A binder for this site on GrlR, a negative regulator of type III secretion from an unclassified Pseudomonas, faces a chemically mixed surface. Its β-strands and neighboring loops and helices set acidic and basic side chains among aromatic rings and glycines. The problem is to cover the nonpolar parts without leaving buried charges unpaired.

Target sequence: MSTEKQTVSKIEQSHRGSGSSTITVVTDGHSEGFHANYFSGDRFYIHMEVNSVELRIQYGKRLSDGLNELPAGSFGLEYKSPAGADFDNVTGGTISVTVTGGTFKGELKNVTVTGSGGTATFYGKYDMTV

Starting nanobody sequence: EVQLVESGGGQVETGGSLRLSCQASGSIFSAYDLAWFRQRPGKEREFVATIWTSGSGKTYGSSVKGRFTISRDNAKSTVYLQMNSLKPEDTAVYYCYAVDRRRSSWGQGTQVTVSS

In silico complex, binder last:
Amino acid sequence: MSTEKQTVSKIEQSHRGSGSSTITVVTDGHSEGFHANYFSGDRFYIHMEVNSVELRIQYGKRLSDGLNELPAGSFGLEYKSPAGADFDNVTGGTISVTVTGGTFKGELKNVTVTGSGGTATFYGKYDMTV
Amino acid sequence: EVQLVESGGGQVETGGSLRLSCQASGSIFSAYDLAWFRQRPGKEREFVATIWTSGSGKTYGSSVKGRFTISRDNAKSTVYLQMNSLKPEDTAVYYCYAVDRRRSSWGQGTQVTVSS
């Protein structure tokens, strides 16, 4: 019998991690460092933030153990800048993520993202352990 | 935290359409990125579509692009998946997924069956 399954959402599981980032963000010719002090994520996403600045990535798949290469078009990225501008349309670059157990080591390679603040370019690394 | 309830699944013939809904309760809905995933028989759970908090960004899996549309109605705390031109390979349990900056939540799924 094909019956629609009525479900109640599961209790949310905390994905809080610890880590560091050394990511450079270039907007309007200005370069600034993004050194997150808050991390959360799993094999589907990572959220990084410091003060009111947020960098969120949805990988577009469940990451496999080992190296994952993600070209533009396969992942989503949202950046909320210190000025409050929002960048959410990935137009170029790649992200690589190496997964070992609960450790996620990512690198943004000339990722370009457009939005209300124009174009932002990202390069650098993050490291998160959950 | 957010609680998610999917509806709209069922059986449909090849070429047909279905609209899935996922209603959220508990937390501020507009703070969540929302997505649909599916698990086809014998396969791992796979990405279908996502919509950012702003509603401006949408991303689709390659197998559904051009046929499925994700949308959200923040006033009703609901995310939708319009599924057109359905194929037997779209048969799966479809899961709603919500994530904010700190946590994520899954619905328990709704079955979609596409008959030939």

Numbering is sequential along each chain, rather than by an antibody scheme. Structures and outcomes are computed, not measured, with each effect inferred from a predicted interface. Every trial mutates the best design so far and is compared with it. The starting nanobody has no reliably predicted position on the target.

## Trial 1: positions 56 and 100

The binder's Ser56 in CDR2 goes to His, and Asp100 in CDR3 to Tyr. Neither original residue has a known partner. The variant is predicted to bind more weakly and is dropped. Its placement is also uncertain, so contacts cannot explain the loss.

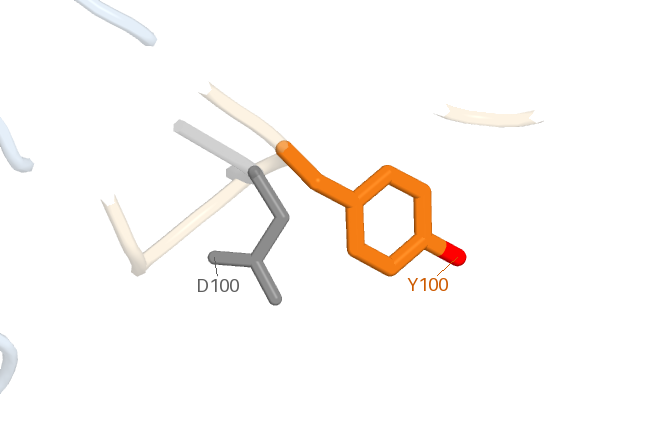
Asp100 to Tyr, with no target residue near enough to draw; close-ups show old side chains in gray, new ones in orange and target residues in blue. Here and below, any dashes link polar atoms that lie close in one sampled model; some don't hold up in repeat predictions, and the text doesn't count them.

## Trial 2: positions 32 and 57

Tyr32 to Asn in CDR1 accompanies Gly57 to Asp in CDR2, again with no established contacts. The pair is predicted to diminish binding and is discarded. No dependable pose emerges to suggest why.

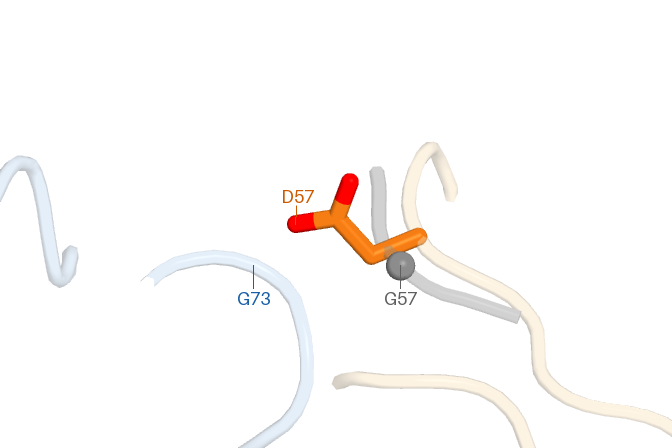
Gly57 to Asp near target Gly73, with the old binder laid onto the new pose.

## Trial 3: positions 33, 56 and 101

Asp33 to Glu in CDR1, Ser56 to Gln and Arg101 to Lys in CDR3 all preserve charge, at positions without defined partners. A weaker binder is expected, and the starting design stays. The docking remains too uncertain to interpret.

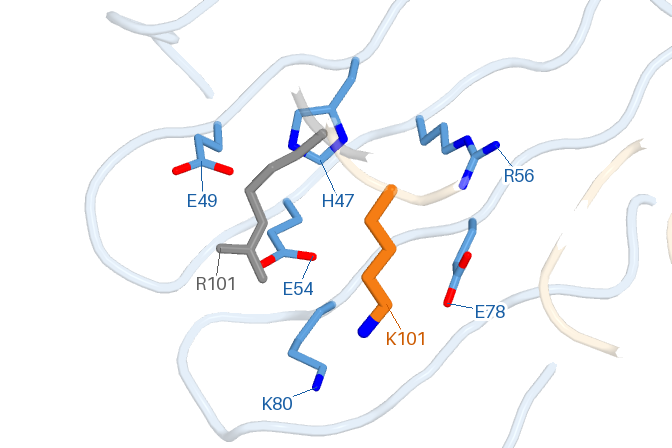
Arg101 to Lys, with target His47, Glu49, Glu54 and Arg56.

## Trial 4: positions 28 and 53

Ile28 in CDR1 becomes Thr, and Thr53 in CDR2 becomes Tyr; neither has assignable contacts. Predicted binding is essentially unchanged. The nanobody still finds no settled position, and neither mutation is kept.

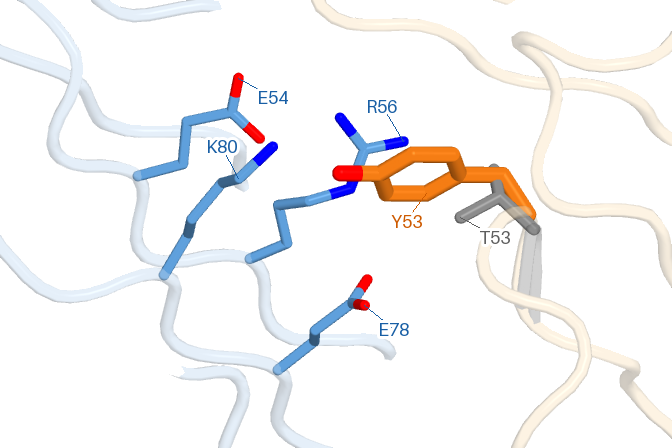
Thr53 to Tyr, with target Glu54, Arg56, Glu78 and Lys80.

## Trial 5: positions 52 and 56

The mutations are Trp52 to Phe and Ser56 to Thr, both at CDR2 positions with no known partners. This variant is predicted to bind far more tightly and becomes the best design so far.

A well-defined pose appears. Phe52 lies against target Gln58, Gly76, Leu77 and Glu78, while Thr56 hydrogen-bonds to target Asp88. Glycine leaves room for a ring to approach the strand, and Phe may fit there better than the bulkier Trp, although the two mutations are not tested separately.

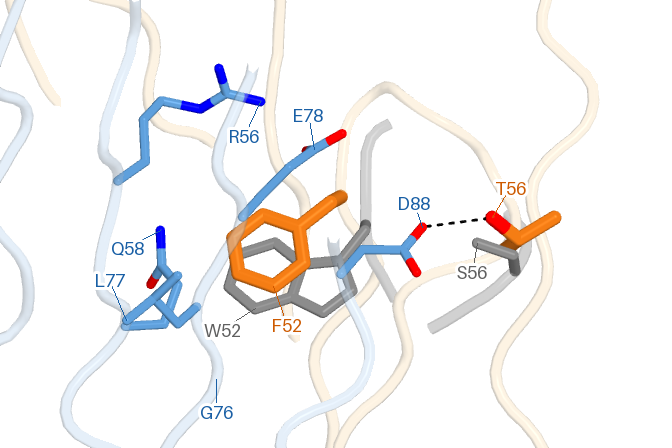
Trp52 to Phe and Ser56 to Thr, with target Gln58, Gly76, Leu77, Glu78 and Asp88.

## Trial 6: positions 59 and 97

Thr59 in CDR2, which rests on target Phe75, goes to Ala. Tyr97 in CDR3, which grazes target Asp42, Phe44, Tyr45 and Gln58, goes to Leu. Together they are predicted to destabilize the complex severely and are rejected. The defined pose disappears, perhaps because smaller side chains leave gaps beside the target's rings.

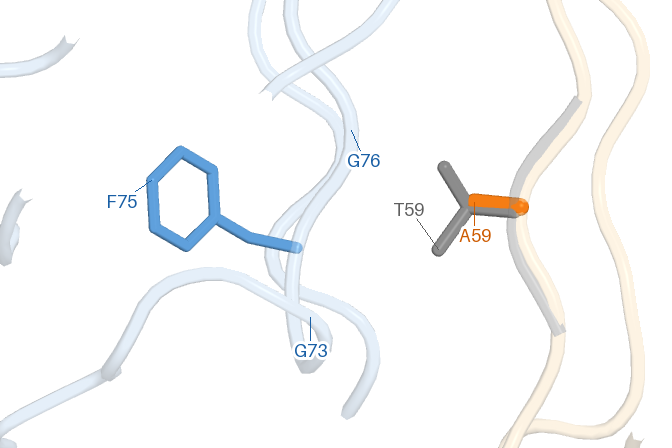
Thr59 to Ala, laid onto the earlier pose, with target Gly73, Phe75 and Gly76.

## Trial 7: positions 101 and 103

Arg101 to Thr and Arg103 to Glu alter CDR3. Arg101 forms a salt bridge with target Glu49, lies against Tyr38 and His47, and makes backbone hydrogen bonds with Tyr38 and Ser40. Arg103 pairs with target Glu12.

A much weaker binder is expected, so both arginines stay. The variant cannot be placed reliably. Thr cannot replace the charge facing Glu49, and Glu may repel Glu12; either could contribute.

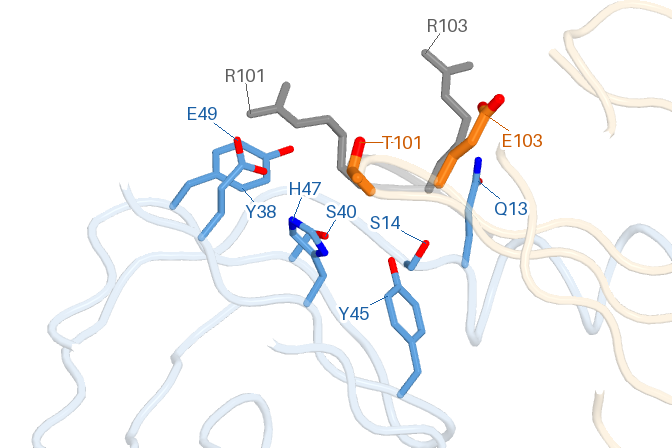
Arg101 to Thr and Arg103 to Glu, with target Tyr38, Ser40, His47 and Glu49.

## Trial 8: positions 97, 101 and 102

CDR3 receives Tyr97 to Asn, Arg101 to Lys and Arg102 to Gln. Tyr97 and Arg101 have the contacts just described, and Arg102 bonds backbone to backbone with target His15. The set is predicted to diminish binding sharply and is not kept.

Lys101 retains the salt bridge but no longer lies against Tyr38. Asn97 has no steady contact, and Gln102 only brushes the target. Binder Thr53 and Ser104 also lose hydrogen bonds to target Arg56 and His15. Preserving the charge at 101 is apparently not enough to offset these losses.

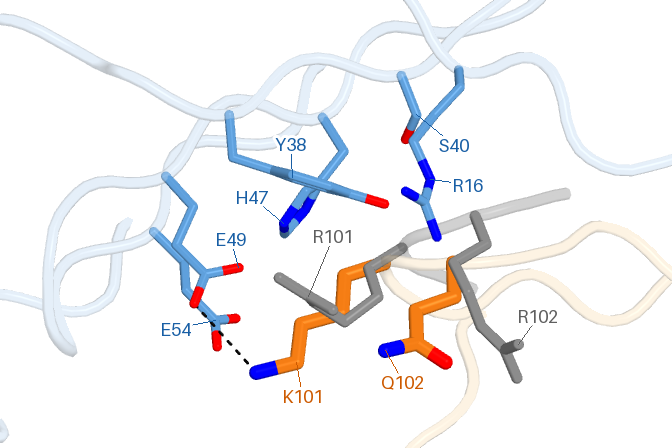
Arg101 to Lys and Arg102 to Gln, with target Arg16, Tyr38, Ser40, His47 and Glu49.

## Trial 9: positions 54 and 104

Ser54 in CDR2 goes to His, and Ser104 in CDR3 to Leu. Ser54 hydrogen-bonds to target Asp88, and Ser104 to target His15 and the Gln13 backbone. The variant is predicted to bind far more weakly and is set aside.

His54 loses the Asp88 bond. Leu104 keeps its backbone bond and contacts His15 and Tyr45, but binder residues 53, 102 and 103 lose interactions. Both sites may be too cramped for larger side chains.

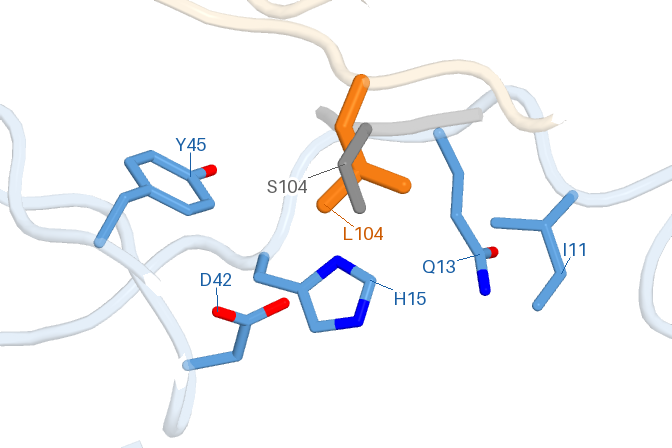
Ser104 to Leu, with target Ile11, Gln13, His15, Asp42 and Tyr45.

## Trial 10: positions 97 and 104

Tyr97 to Trp enlarges the ring near target Phe44, and Ser104 to Lys replaces the partner of target Gln13 and His15. A large destabilization of the complex is predicted, and neither is retained. No reliable pose survives, so crowding is only a possible explanation.

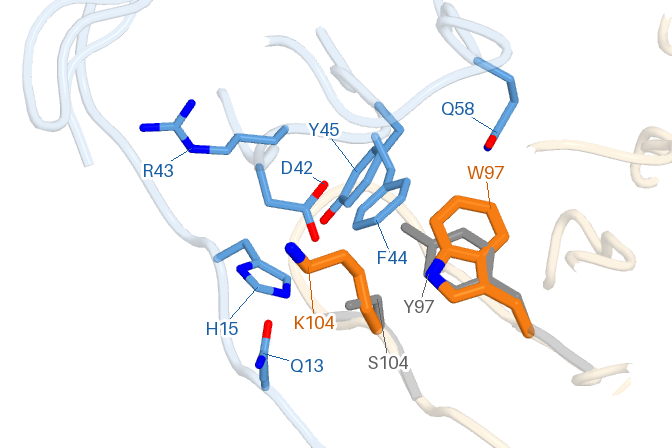
Tyr97 to Trp and Ser104 to Lys, laid onto the earlier pose, with target His15, Asp42, Phe44 and Tyr45.

## Trial 11: positions 102 and 103

Arg102 to Asp and Arg103 to Gly replace the residues that engage target His15 and Glu12, respectively. Predicted binding stays about level, and the trial 5 design remains in place.

The pose shifts. Asp102 hydrogen-bonds to target Tyr38, Gly103 makes little contact, and binder Phe52 trades target Gln58 for Asp88. Gains may balance losses, and the Glu12 salt bridge appears dispensable.

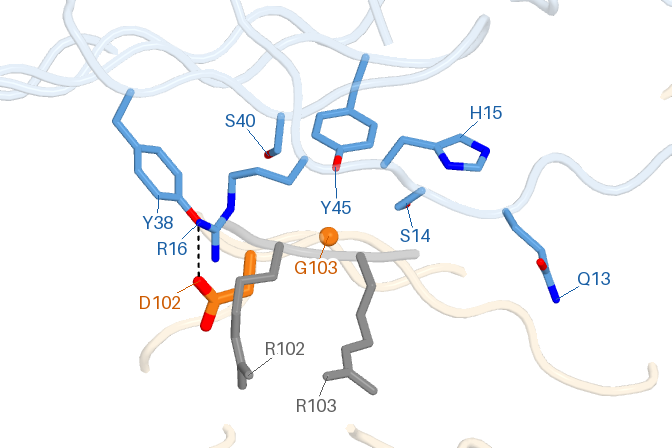
Arg102 to Asp and Arg103 to Gly, with target Ser14, His15, Tyr38 and Tyr45.

## Trial 12: positions 53 and 103

Thr53, hydrogen-bonded to target Arg56, becomes Arg, and Arg103, paired with target Glu12, becomes Gly. The combination is predicted to boost binding and is carried forward.

Arg53 lies against Arg56 despite their like charges, while Gly103 skims target Ser40 and Tyr45. Binder Ser54 gains a hydrogen bond to target Glu78, and Arg102 loses its bond to His15. Arginines can stack when nearby acids, here Glu54 and Glu78, offset the repulsion. Glycine may also relax CDR3, so the credit is unresolved.

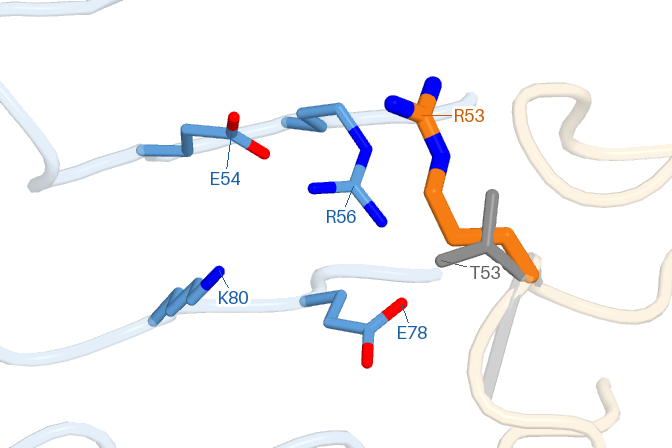
Thr53 to Arg, with target Glu54, Arg56, Glu78 and Lys80.

## Trial 13: positions 52, 53 and 102

The mutations are Phe52 to Tyr, Arg53 to Tyr and Arg102 to Leu. Phe52 covers the target patch around Gly76, Arg53 lies along target Arg56, and Arg102 has only glancing contacts. The result is expected to be a far weaker binder and is dropped.

Tyr52 leaves Gln58, Gly76 and Leu77, contacting Glu78 and Asp88. Tyr53 also rests on Glu78, and Leu102 contributes little. Binder Ser54 and Gly57 lose their bonds to Asp88, suggesting that the new aromatic side chains displace CDR2.

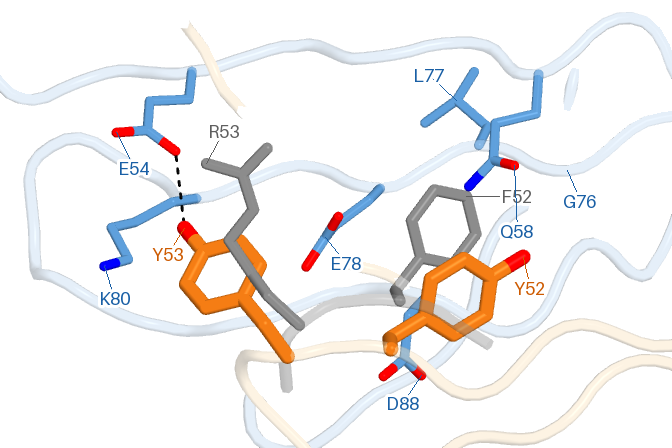
Phe52 to Tyr and Arg53 to Tyr, with target Gln58, Gly76, Leu77, Glu78 and Asp88.

## Trial 14: positions 50, 56 and 104

Thr50 in CDR2 goes to Leu, Thr56 returns to Ser, and Ser104 goes to Ala. Thr50 only grazes target Gln58, Thr56 bonds to target Asp88, and Ser104 now bonds to target Asp42 beside Tyr45. These mutations are predicted to stabilize the complex, giving a new best design so far.

Leu50 sits firmly against Gln58, Ser56 keeps the Asp88 bond, and Ala104 rests on Tyr45 without bonding to Asp42. Binder Ser54 loses its Glu78 bond. Leucine's longer reach plausibly improves the fit, though its effect is not isolated.

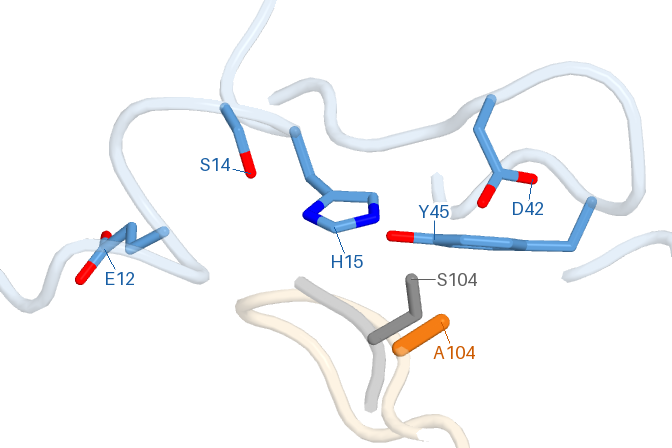
Ser104 to Ala, with target His15, Asp42 and Tyr45.

## Trial 15: positions 31, 56 and 100

Ala31 to Ser in CDR1 joins Ser56 to Thr and Asp100 to Asn. Ala31 has no steady partner, Ser56 bonds to target Asp88, and Asp100 brushes target Ser40. The variant is predicted to bind more weakly and is not adopted. Ser31 stays clear of the target, Thr56 keeps the bond, and Asn100 grazes Tyr45, so the contacts do not explain the decline.

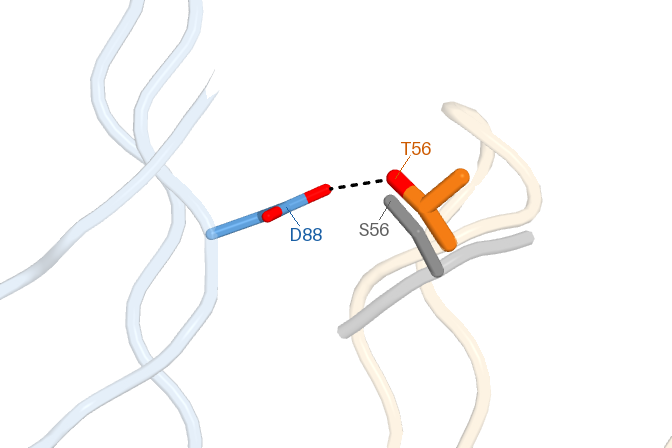
Ser56 to Thr, with target Asp88.

## Trial 16: positions 33, 50 and 102

Asp33 goes to Gln, Leu50 to Ile and Arg102 to His. Asp33 forms a salt bridge with target Arg56 while close to the like-charged Glu78. Leu50 contacts target Gln58, and Arg102 touches the target only lightly. A steep drop in binding is predicted, and the set is discarded.

Gln33 hydrogen-bonds to Gln58 and Glu78, Ile50 still meets Gln58, and His102 bonds to target Tyr38. However, the Arg56 salt bridge is gone, binder Phe52 leaves Gln58, and Arg53 leaves Arg56 for Glu78. The new bonds apparently do not compensate.

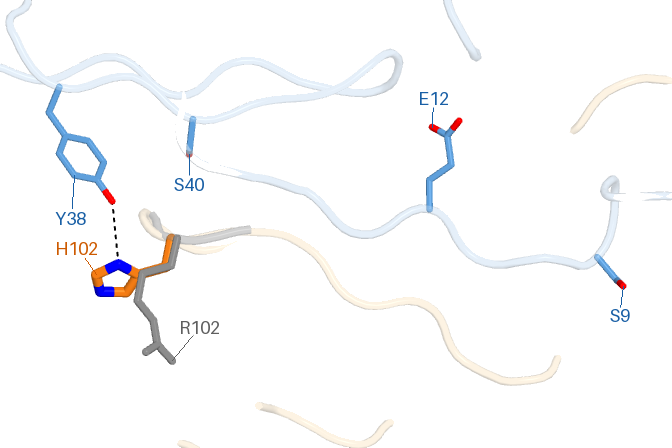
Arg102 to His, with target Ser9, Glu12, Tyr38 and Ser40.

## Trial 17: positions 102 and 104

Arg102 to Asp and Ala104 to Ser replace a loosely engaged arginine and the methyl group against target Tyr45. This variant is expected to be a much weaker binder and is rejected.

Asp102 bonds to target Ser14 and Tyr38, and Ser104 to target Asp42. Meanwhile, binder Arg101 loses its backbone bond to Tyr38, and Phe52 moves from Gln58 to Asp88. The local gains may pull the wider interface out of alignment.

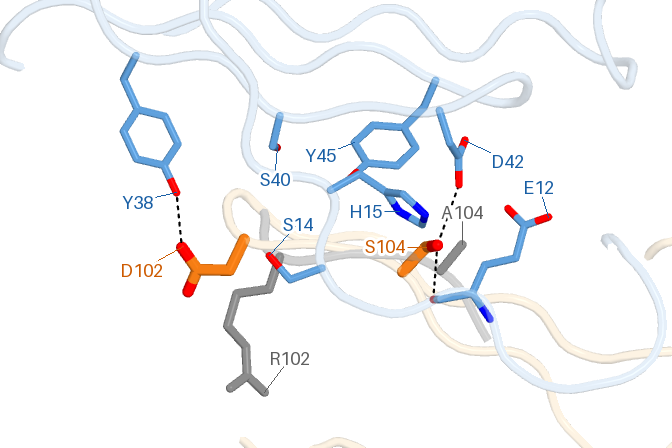
Arg102 to Asp and Ala104 to Ser, with target Ser14, Tyr38, Asp42 and Tyr45.

## Trial 18: positions 28 and 104

Ile28, which has no steady partner, goes to Thr, and Ala104, against target Tyr45, goes to Ser. Predicted binding hardly changes, and neither mutation is kept.

Thr28 remains out of contact, while Ser104 bonds to target His15 and Asp42. Serine thus seems tolerated, implicating Asp102 in trial 17. That cost probably depends on context, since Asp102 was part of a neutral pair in trial 11.

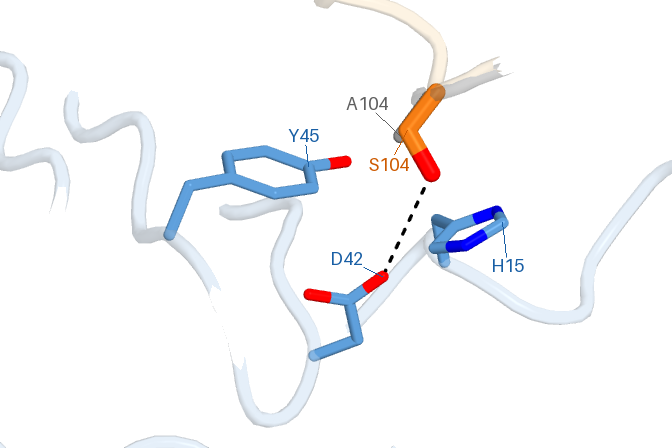
Ala104 to Ser, with target His15, Asp42 and Tyr45.

## The resulting design

The trial 14 design is the best overall and is predicted to bind far more tightly than the start, with a confidently modelled interface. It carries Thr50 to Leu, Trp52 to Phe, Thr53 to Arg, Arg103 to Gly and Ser104 to Ala.

Final sequence: EVQLVESGGGQVETGGSLRLSCQASGSIFSAYDLAWFRQRPGKEREFVALIFRSGSGKTYGSSVKGRFTISRDNAKSTVYLQMNSLKPEDTAVYYCYAVDRRGASWGQGTQVTVSS

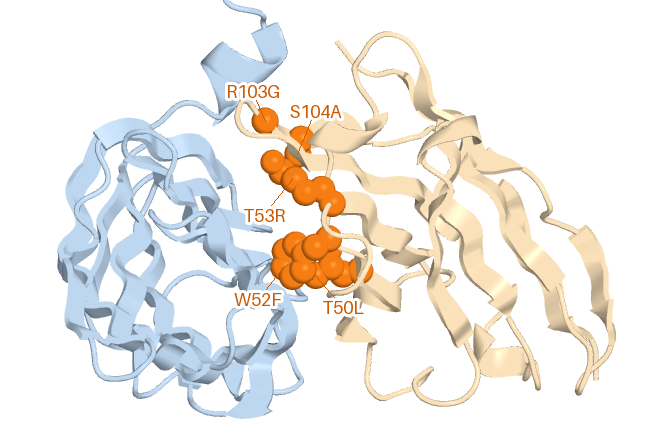
The final complex, with the target in pale blue, the binder in pale orange and side chains that differ from the start as orange spheres.

In CDR2, the predictions favor Phe52 over the target's Gly76 patch, Leu50 against Gln58, and small residues at 54, 56 and 57 hydrogen-bonding to Asp88. Binder Asp33 pairs with target Arg56, while Arg53 lies alongside it and forms a salt bridge with target Glu54.

In CDR3, they favor Arg101 reaching across target Tyr38 and His47 to Glu49, Gly at 103, and Ala or Ser at 104. Target Tyr45 meets binder Val99 and Ala104. Target Phe44 is covered by Tyr97 and framework Phe37 and Trp106, and framework Phe47 rests on target Gly60.

The predictions disfavor variants with bulk at 54 or 104, Trp or Tyr at 52, replacements for Tyr97 or Arg101, and most replacements for Arg102, although each was tested alongside other mutations. Added hydrogen bonds appear to be a poor trade when they come with Phe52 or Arg101 losing its contacts.